# Fitting a minibinder to a halobacterial ArsR family regulator

The surface covered by the binder belonged to an ArsR family transcriptional regulator from Halobacteria. It included an extended N-terminal stretch, a short helix, a charged loop, and a C-terminal helix on which hydrophobic side chains lay among glutamates. The binder, a 94-residue miniprotein, faced it mainly with helices 1, 3 and 4.

Target sequence: MPTEIKRDGPENDDAYSDDAPLTHVFGESGKVKILSALLSERDHDLTISDIHKISGVARSTVYENIGELQEMGLVVKTRERGGSQMYQINTDNEIVDHISKVEELAFERLLELER

Starting binder sequence: SEEKLRRAQELKAEAAEIFRETRNGKPAYDPEVVDRIIERAKELRAESPELKDALDNLIEDLELAKAGKIVLSAGEIHRPIFYLKQVIKKLEAQ

Folding the sequences together gives this model.
Amino acid sequence: MPTEIKRDGPENDDAYSDDAPLTHVFGESGKVKILSALLSERDHDLTISDIHKISGVARSTVYENIGELQEMGLVVKTRERGGSQMYQINTDNEIVDHISKVEELAFERLLELER
Amino acid sequence: SEEKLRRAQELKAEAAEIFRETRNGKPAYDPEVVDRIIERAKELRAESPELKDALDNLIEDLELAKAGKIVLSAGEIHRPIFYLKQVIKKLEAQ
Repeated sequence: MPTEIKRDGPENDDAYSDDAPLTHVFGESGKVKILSALLSERDHDLTISDIHKISGVARSTVYENIGELQEMGLVVKTRERGGSQMYQINTDNEIVDHISKVEELAFERLLELER
Repeated sequence: SEEKLRRAQELKAEAAEIFRETRNGKPAYDPEVVDRIIERAKELRAESPELKDALDNLIEDLELAKAGKIVLSAGEIHRPIFYLKQVIKKLEAQ
């Protein structure tokens, strides 16, 4: 079972996706932040509420974008839990494999720049 | 406060080394490094209640990886770095 998500800081202004490697490369679009959130929790499926908290993207924007990410095969529906649909990054998709490599390389560069 | 900042920066450097070792074909993490990060994060958490949320997230990810319940990949190694950046940011504000 996925663990309960507590990704907010005390001031609730530091969402994971705001500083994620893909955001540094491509900018702050809702899709980029949603993908970053799902990639950061690739071993778990997530509710819309989880995605909102990790990505910093408003719930309405998550609803608007998640369908298109599914159509591209990047995100899959997994199960329902307590009436909430769960979603997970699709690690069987070659596009996701390449996005993950971009993420890895961007992270390496960010580490170099923080020296 | 300067001591806590130095300790947090040292933890971040150790986490970054996990990433570099993964790139060089080694396991995704060294269990001894992970144990040391968890121990020091718990000490810092006990001393600094204001850091609890970020340190809880860090410790939870590392404990799950030790238990084999998640696999630290390059993208997941960034999560520990992100939490440590939040800790450092809060300490710098003090």

All structures and outcomes described here were computed from models of the interface, and none was measured. Each variant was made by swapping binder residues in the best design so far and was compared with that design.

## The helical face of the target

The first swap was Phe19 to Trp, in helix 1, and the variant's predicted affinity rose above that of the starting design. Phenylalanine had lain against target Glu104, Phe107, Glu108 and Leu111. Tryptophan touched only Glu104 and Phe107, while binder Ala74 gained contact with target Glu103 and Phe107. The larger ring may have improved the fit around Phe107, though its own contacts did not explain the gain. Trp19 was carried forward.

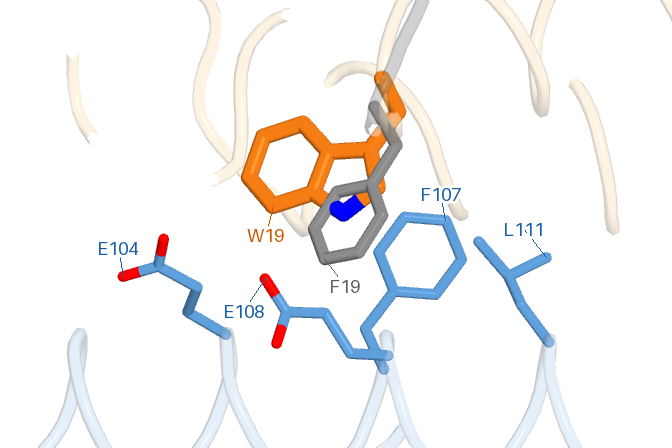
Phe19 to Trp beside target Glu104, Phe107, Glu108 and Leu111, with the old side chain in gray, the new one in orange and target residues in blue. These views use one predicted model apiece and draw its polar contacts as dashes; the description keeps to bonds found in a majority of the models.

Phe82 to Tyr, in helix 4, left the modelled interaction with the target about the same. The ring still rested on target Tyr16 and Asp19, though no longer on Ala15, and the added hydroxyl found no hydrogen-bond partner on the target. Phe82 stayed for the time being.

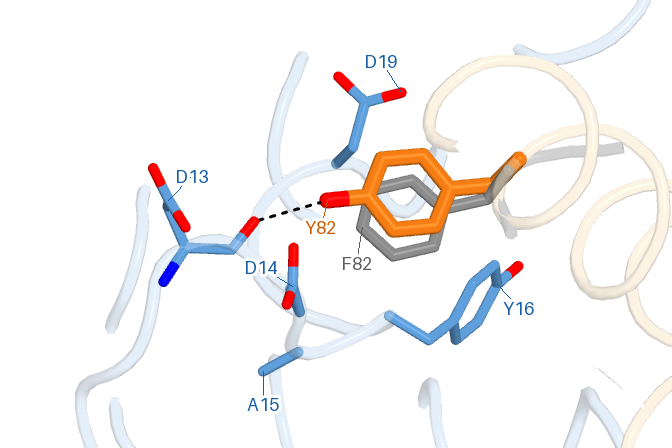
Phe82 to Tyr beside target Ala15, Tyr16 and Asp19.

The Ala16 to Ile variant, altered in helix 1, was predicted to lose affinity. Both side chains touched target Leu111, but with isoleucine the binder shifted, and its Trp19 moved off target Glu104 toward Glu108 and Leu111. The branched side chain was probably too bulky for a gap that a methyl group already filled.

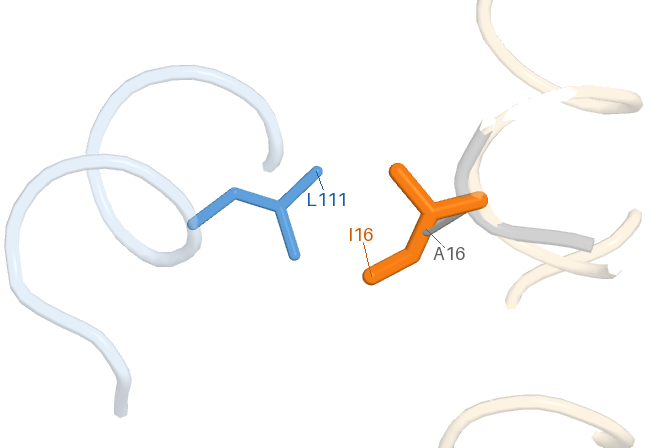
Ala16 to Ile beside target Leu111.

Given His78 to Trp, in helix 4, the variant was expected to fall short of the best design so far. Histidine had hydrogen-bonded to target Tyr16 and nestled among Tyr16, Ala20, Pro21 and Phe107. Tryptophan gave up that bond and the Ala20 contact, reaching instead to Leu110, Leu111 and the backbone of Asp19. Despite its wider reach, the double ring seemed a poorer fit than the compact imidazole.

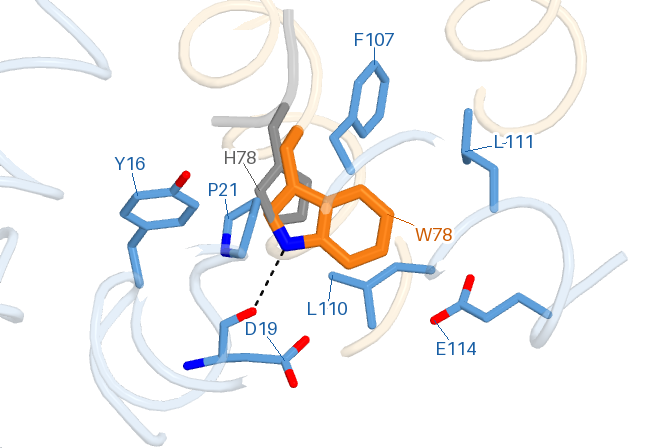
His78 to Trp among target Tyr16, Asp19, Pro21, Phe107, Leu110 and Leu111.

After Ile77 to Pro, also in helix 4, the model showed a large loss in affinity. Isoleucine had pressed against target Phe107, which proline only grazed, and the binder changed position. Proline lacks the amide hydrogen used in helical hydrogen bonding, so it may have disturbed the helix as well as removing hydrophobic contact.

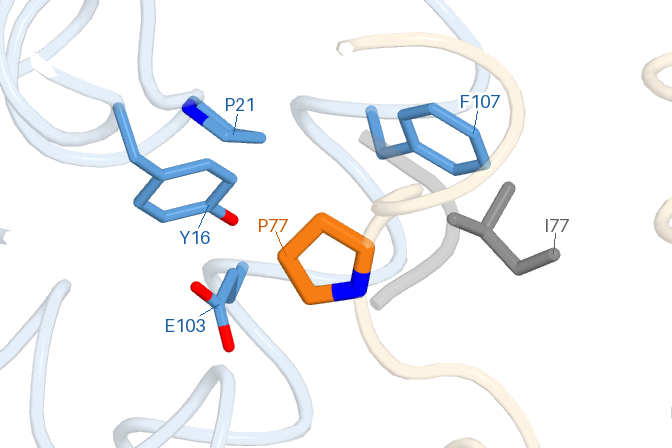
Ile77 to Pro near target Tyr16, Pro21, Glu103 and Phe107, with the old binder superimposed on the new pose.

In predicted binding, the Arg23 to Gln variant was severely impaired. Arginine had extended from helix 1 to target Glu108, whereas glutamine made no lasting contact with the target, and the binder shifted. A shorter, neutral side chain probably could not replace a long, positive one opposite this acidic surface.

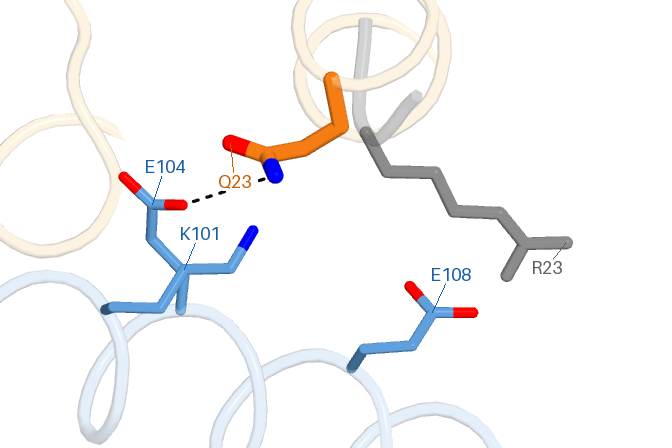
Arg23 to Gln near target Lys101, Glu104 and Glu108.

## The target's N-terminal stretch

The next variant combined Asp53 to Asn and Glu60 to Trp, in helix 3, with Phe82 to Tyr, and its computed affinity rose above the best design so far. Asp53 had made no steady contact, but asparagine lay against target Lys6 and hydrogen-bonded to the backbone of Asp8. Glu60 had only brushed target His44, while tryptophan covered Pro2, Glu4 and Ile5. Binder Asn57 also gained a bond to the backbone of target Lys6.

Tyr82 again rested on target Tyr16 and Asp19. Because that swap had been neutral alone, the helix 3 pair was the likelier source of the gain, although neither member was tested separately. Together they removed negative charge near an acidic stretch and offered it an amide and a broad ring. All three swaps were carried forward.

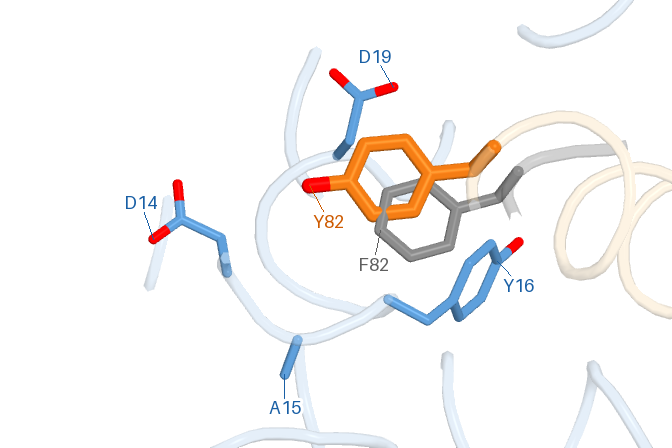
Phe82 to Tyr beside target Asp14, Ala15, Tyr16 and Asp19.

Asn53 to Gln, Gly75 to Asn and Gln86 to Asn, made together, greatly weakened the predicted interaction. Gln53 left target Lys6 and Asp8 for Asn12 and Asp13. In helix 4, Asn75 hydrogen-bonded to target Arg42 where glycine had made only glancing contacts, and the shorter Asn86 lost glutamine's contact with Asp13. The binder shifted, and its Asn57 lost the bond to target Lys6. The hold on the N-terminal stretch had been rearranged, but no single swap could be blamed.

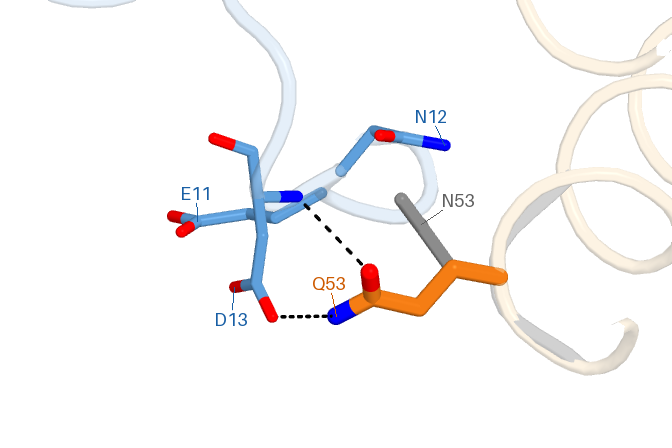
Asn53 to Gln near target Glu11, Asn12 and Asp13, with the old binder superimposed on the new pose.

## The target's acidic helix and Arg42 loop

The Arg23 to Met variant was predicted to lose affinity. In the best design so far, arginine lay along target Glu104 and formed a salt bridge with Glu108; methionine merely skimmed Glu104. Taken with the glutamine result, this suggested that the position needed positive charge as well as length.

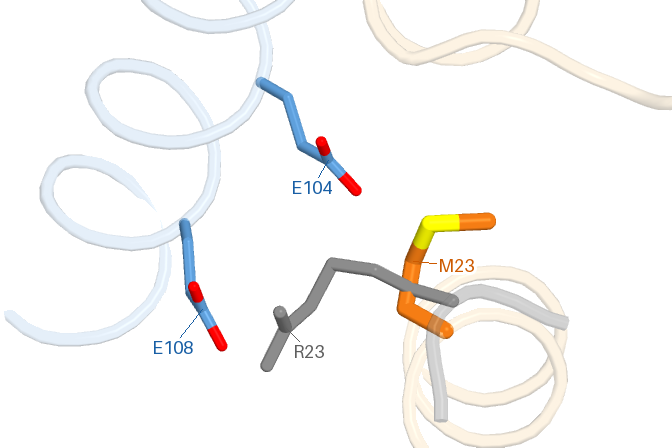
Arg23 to Met near target Glu104 and Glu108.

Given Ser73 to Glu, in the loop before helix 4, the variant was expected to bind less well than the best design so far. Serine had made only light contact with target Leu39 and Arg42. Glutamate leaned on Arg42 without forming a salt bridge and brought its charge close to target Glu104, so repulsion plausibly outweighed the added contact.

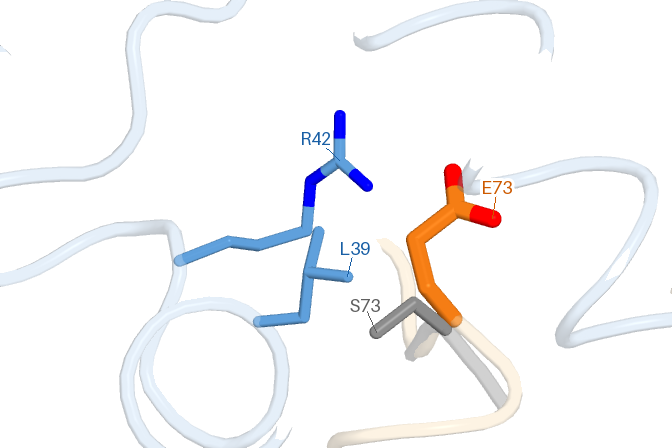
Ser73 to Glu near target Leu39 and Arg42.

After His78 to Met, computed affinity dropped steeply. Methionine abandoned histidine's contacts with target Tyr16, Ala20 and Pro21 and lay against Glu103, Glu104 and Phe107. Binder Ala74 also lost its contacts with target Glu103 and Phe107. Neither a flexible chain nor a larger ring had matched histidine, which suggested a site suited to a small, polar ring.

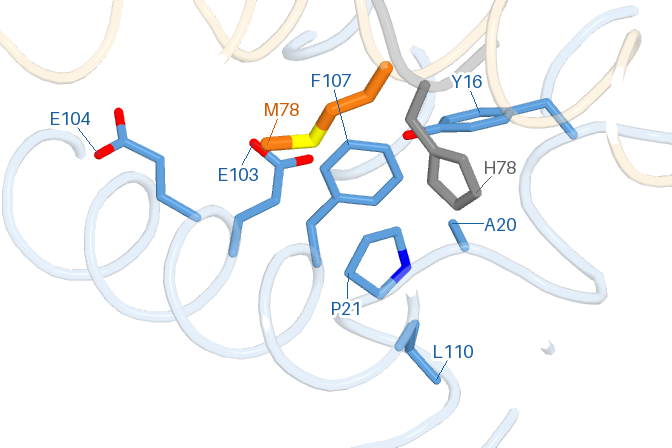
His78 to Met among target Tyr16, Ala20, Pro21, Glu103, Glu104 and Phe107.

Predicted binding was impaired in the Glu76 to Ile variant. Glutamate, in helix 4, had sat near the like charge of target Asp43, and isoleucine removed that pairing while resting on Arg42. The local contacts thus did not explain the loss. Farther away, binder Ile59, Gln86 and Val87 lost touch with the target's N-terminal stretch, which may have contributed.

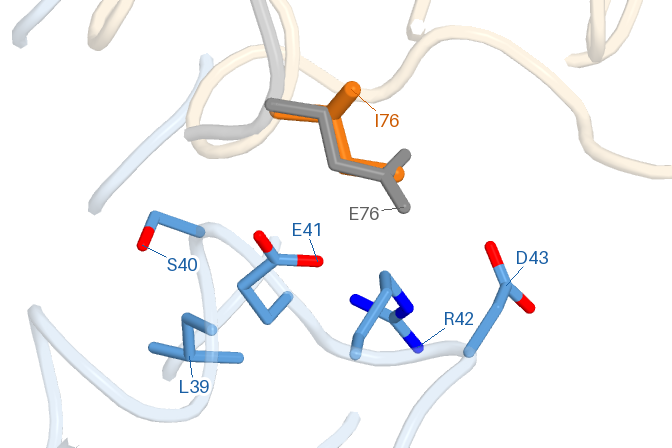
Glu76 to Ile beside target Glu41, Arg42 and Asp43.

## The centre and edges of the interface

With Ile77 to Val, the variant's predicted affinity climbed above the best design so far. Valine, shorter by one carbon, kept the contact with target Phe107. Next to it, binder His78 exchanged its hydrogen bond to target Tyr16 for one to Asp19. The smaller side chain may have let helix 4 settle more comfortably while preserving the packing that proline had lost. Val77 was carried forward.

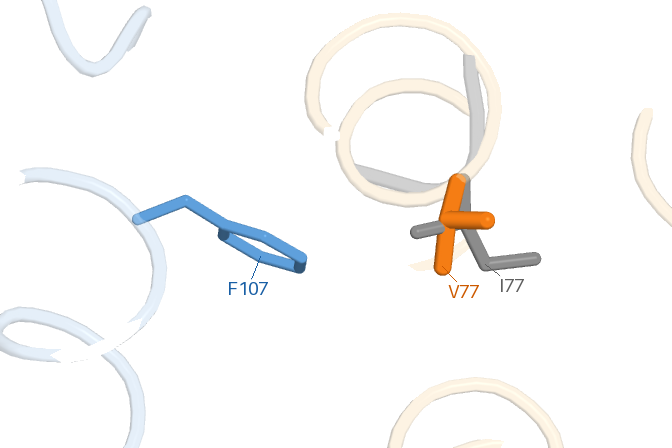
Ile77 to Val beside target Phe107.

Pro27 to Gly, in the loop after helix 1, weakened the modelled interaction. Neither residue made steady contact with the target, so any effect was indirect. Glycine may have loosened a loop that proline had stiffened; elsewhere, binder Arg20 lost contact with target Leu111, and Asn53 lost its bond to the backbone of target Asp8.

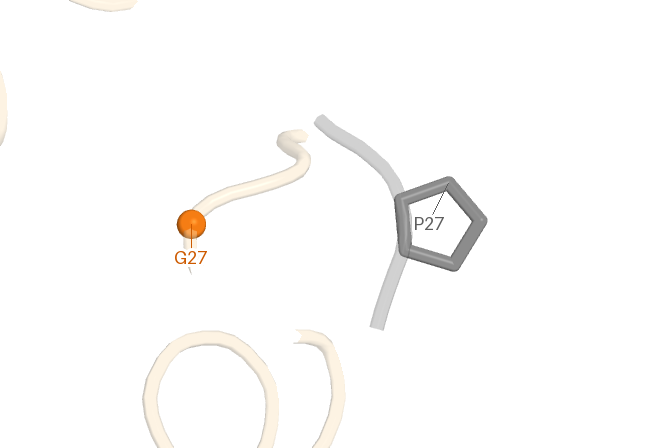
Pro27 to Gly, with the old binder superimposed on the new pose and no target residue near enough to be drawn.

The variant combining Asn57 to Asp, Glu63 to Ala and Val77 to Leu was predicted to lose much of its affinity. In helix 3, Asp57 lost asparagine's hydrogen bond to the backbone of target Lys6, as might be expected of a carboxylate with no hydrogen to donate. Ala63 no longer reached target Met1, and Leu77, though larger than valine, scarcely met Phe107. Each swap gave up contact, and their shares of the loss could not be separated.

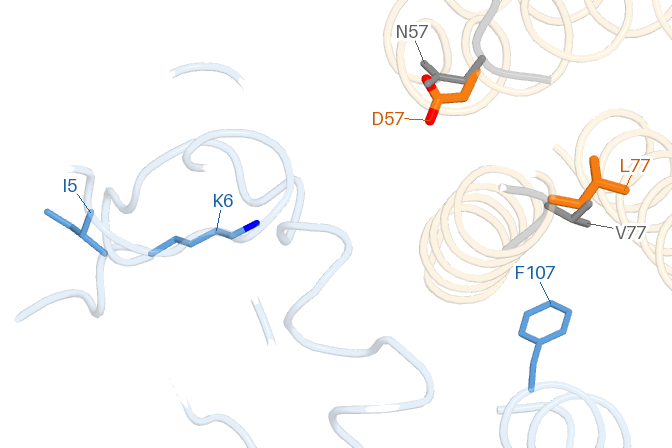
Asn57 to Asp and Val77 to Leu, with target Ile5, Lys6 and Phe107.

Given Val87 to Ala, late in helix 4, the variant was expected to trail the best design so far. Valine had rested on target Pro10, which alanine did not reach. Binder Asn53 and Asn57 also lost their bonds to the target's backbone, suggesting that this small hydrophobic contact helped hold the N-terminal stretch in place.

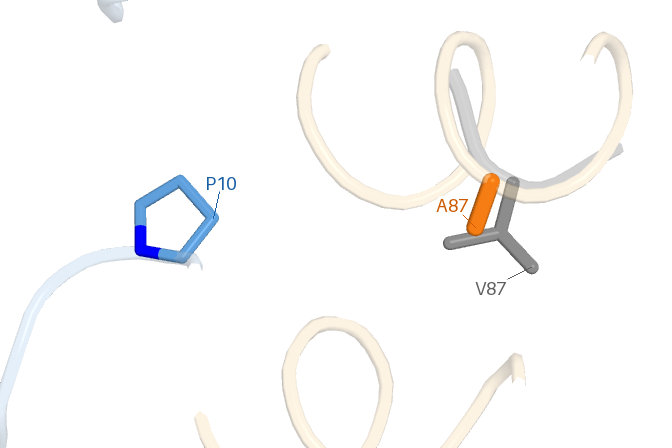
Val87 to Ala near target Pro10.

After Leu64 to Glu, in helix 3, the model showed a large loss in affinity. Leucine had lain against target Met1, whereas glutamate hydrogen-bonded to His44 instead. Binder Trp60 and Glu63 lost their Met1 contacts too. The charge probably broke up a hydrophobic cradle for the methionine, and the new bond did not compensate.

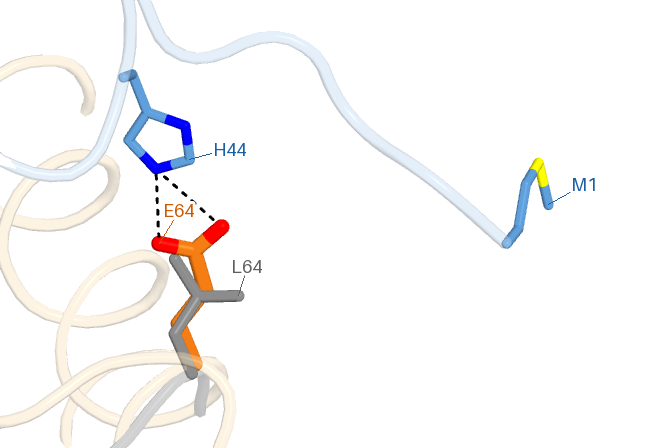
Leu64 to Glu near target Met1 and His44.

## What this target wants from a binder

The best design overall carried Phe19 to Trp, Asp53 to Asn, Glu60 to Trp, Ile77 to Val and Phe82 to Tyr. It was predicted to bind far better than the starting design, and its interface was modelled with confidence.

Final binder sequence: SEEKLRRAQELKAEAAEIWRETRNGKPAYDPEVVDRIIERAKELRAESPELKNALDNLIWDLELAKAGKIVLSAGEVHRPIYYLKQVIKKLEAQ

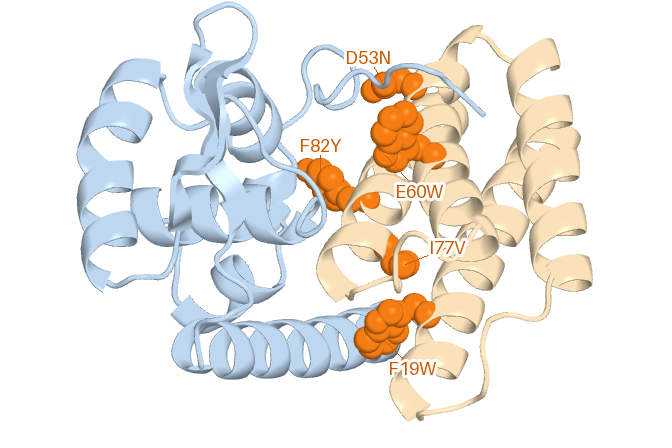
The final complex, with the target in pale blue, the binder in pale orange and the side chains that differ from the start as orange spheres.

On the target's helical face, the predictions favored closely fitted packing around Phe107 and Leu111: a large aromatic ring at binder position 19, a small side chain at 16, valine at 77 and a compact, polar histidine at 78. They also favored arginine at 23, opposite target Glu108. Position 82 accepted either phenylalanine or tyrosine.

Along the target's N-terminal stretch, the favored design used binder Asn53 and Asn57 to hydrogen-bond to exposed backbone, and Trp60, Leu64 and Val87 to cover target Met1, Pro2, Ile5 and Pro10. The evidence for positions 53, 57 and 60 came only from combined swaps.

The predictions disfavored extra bulk at binder positions 16 and 78, neutral replacements at 23, new negative charge at 64 or 73, and shortening Val87. They also argued against proline at 77, glycine at 27 and isoleucine at 76. A new contact was seldom enough when it came at the expense of the fit around target Phe107 or the hold on the N-terminal stretch.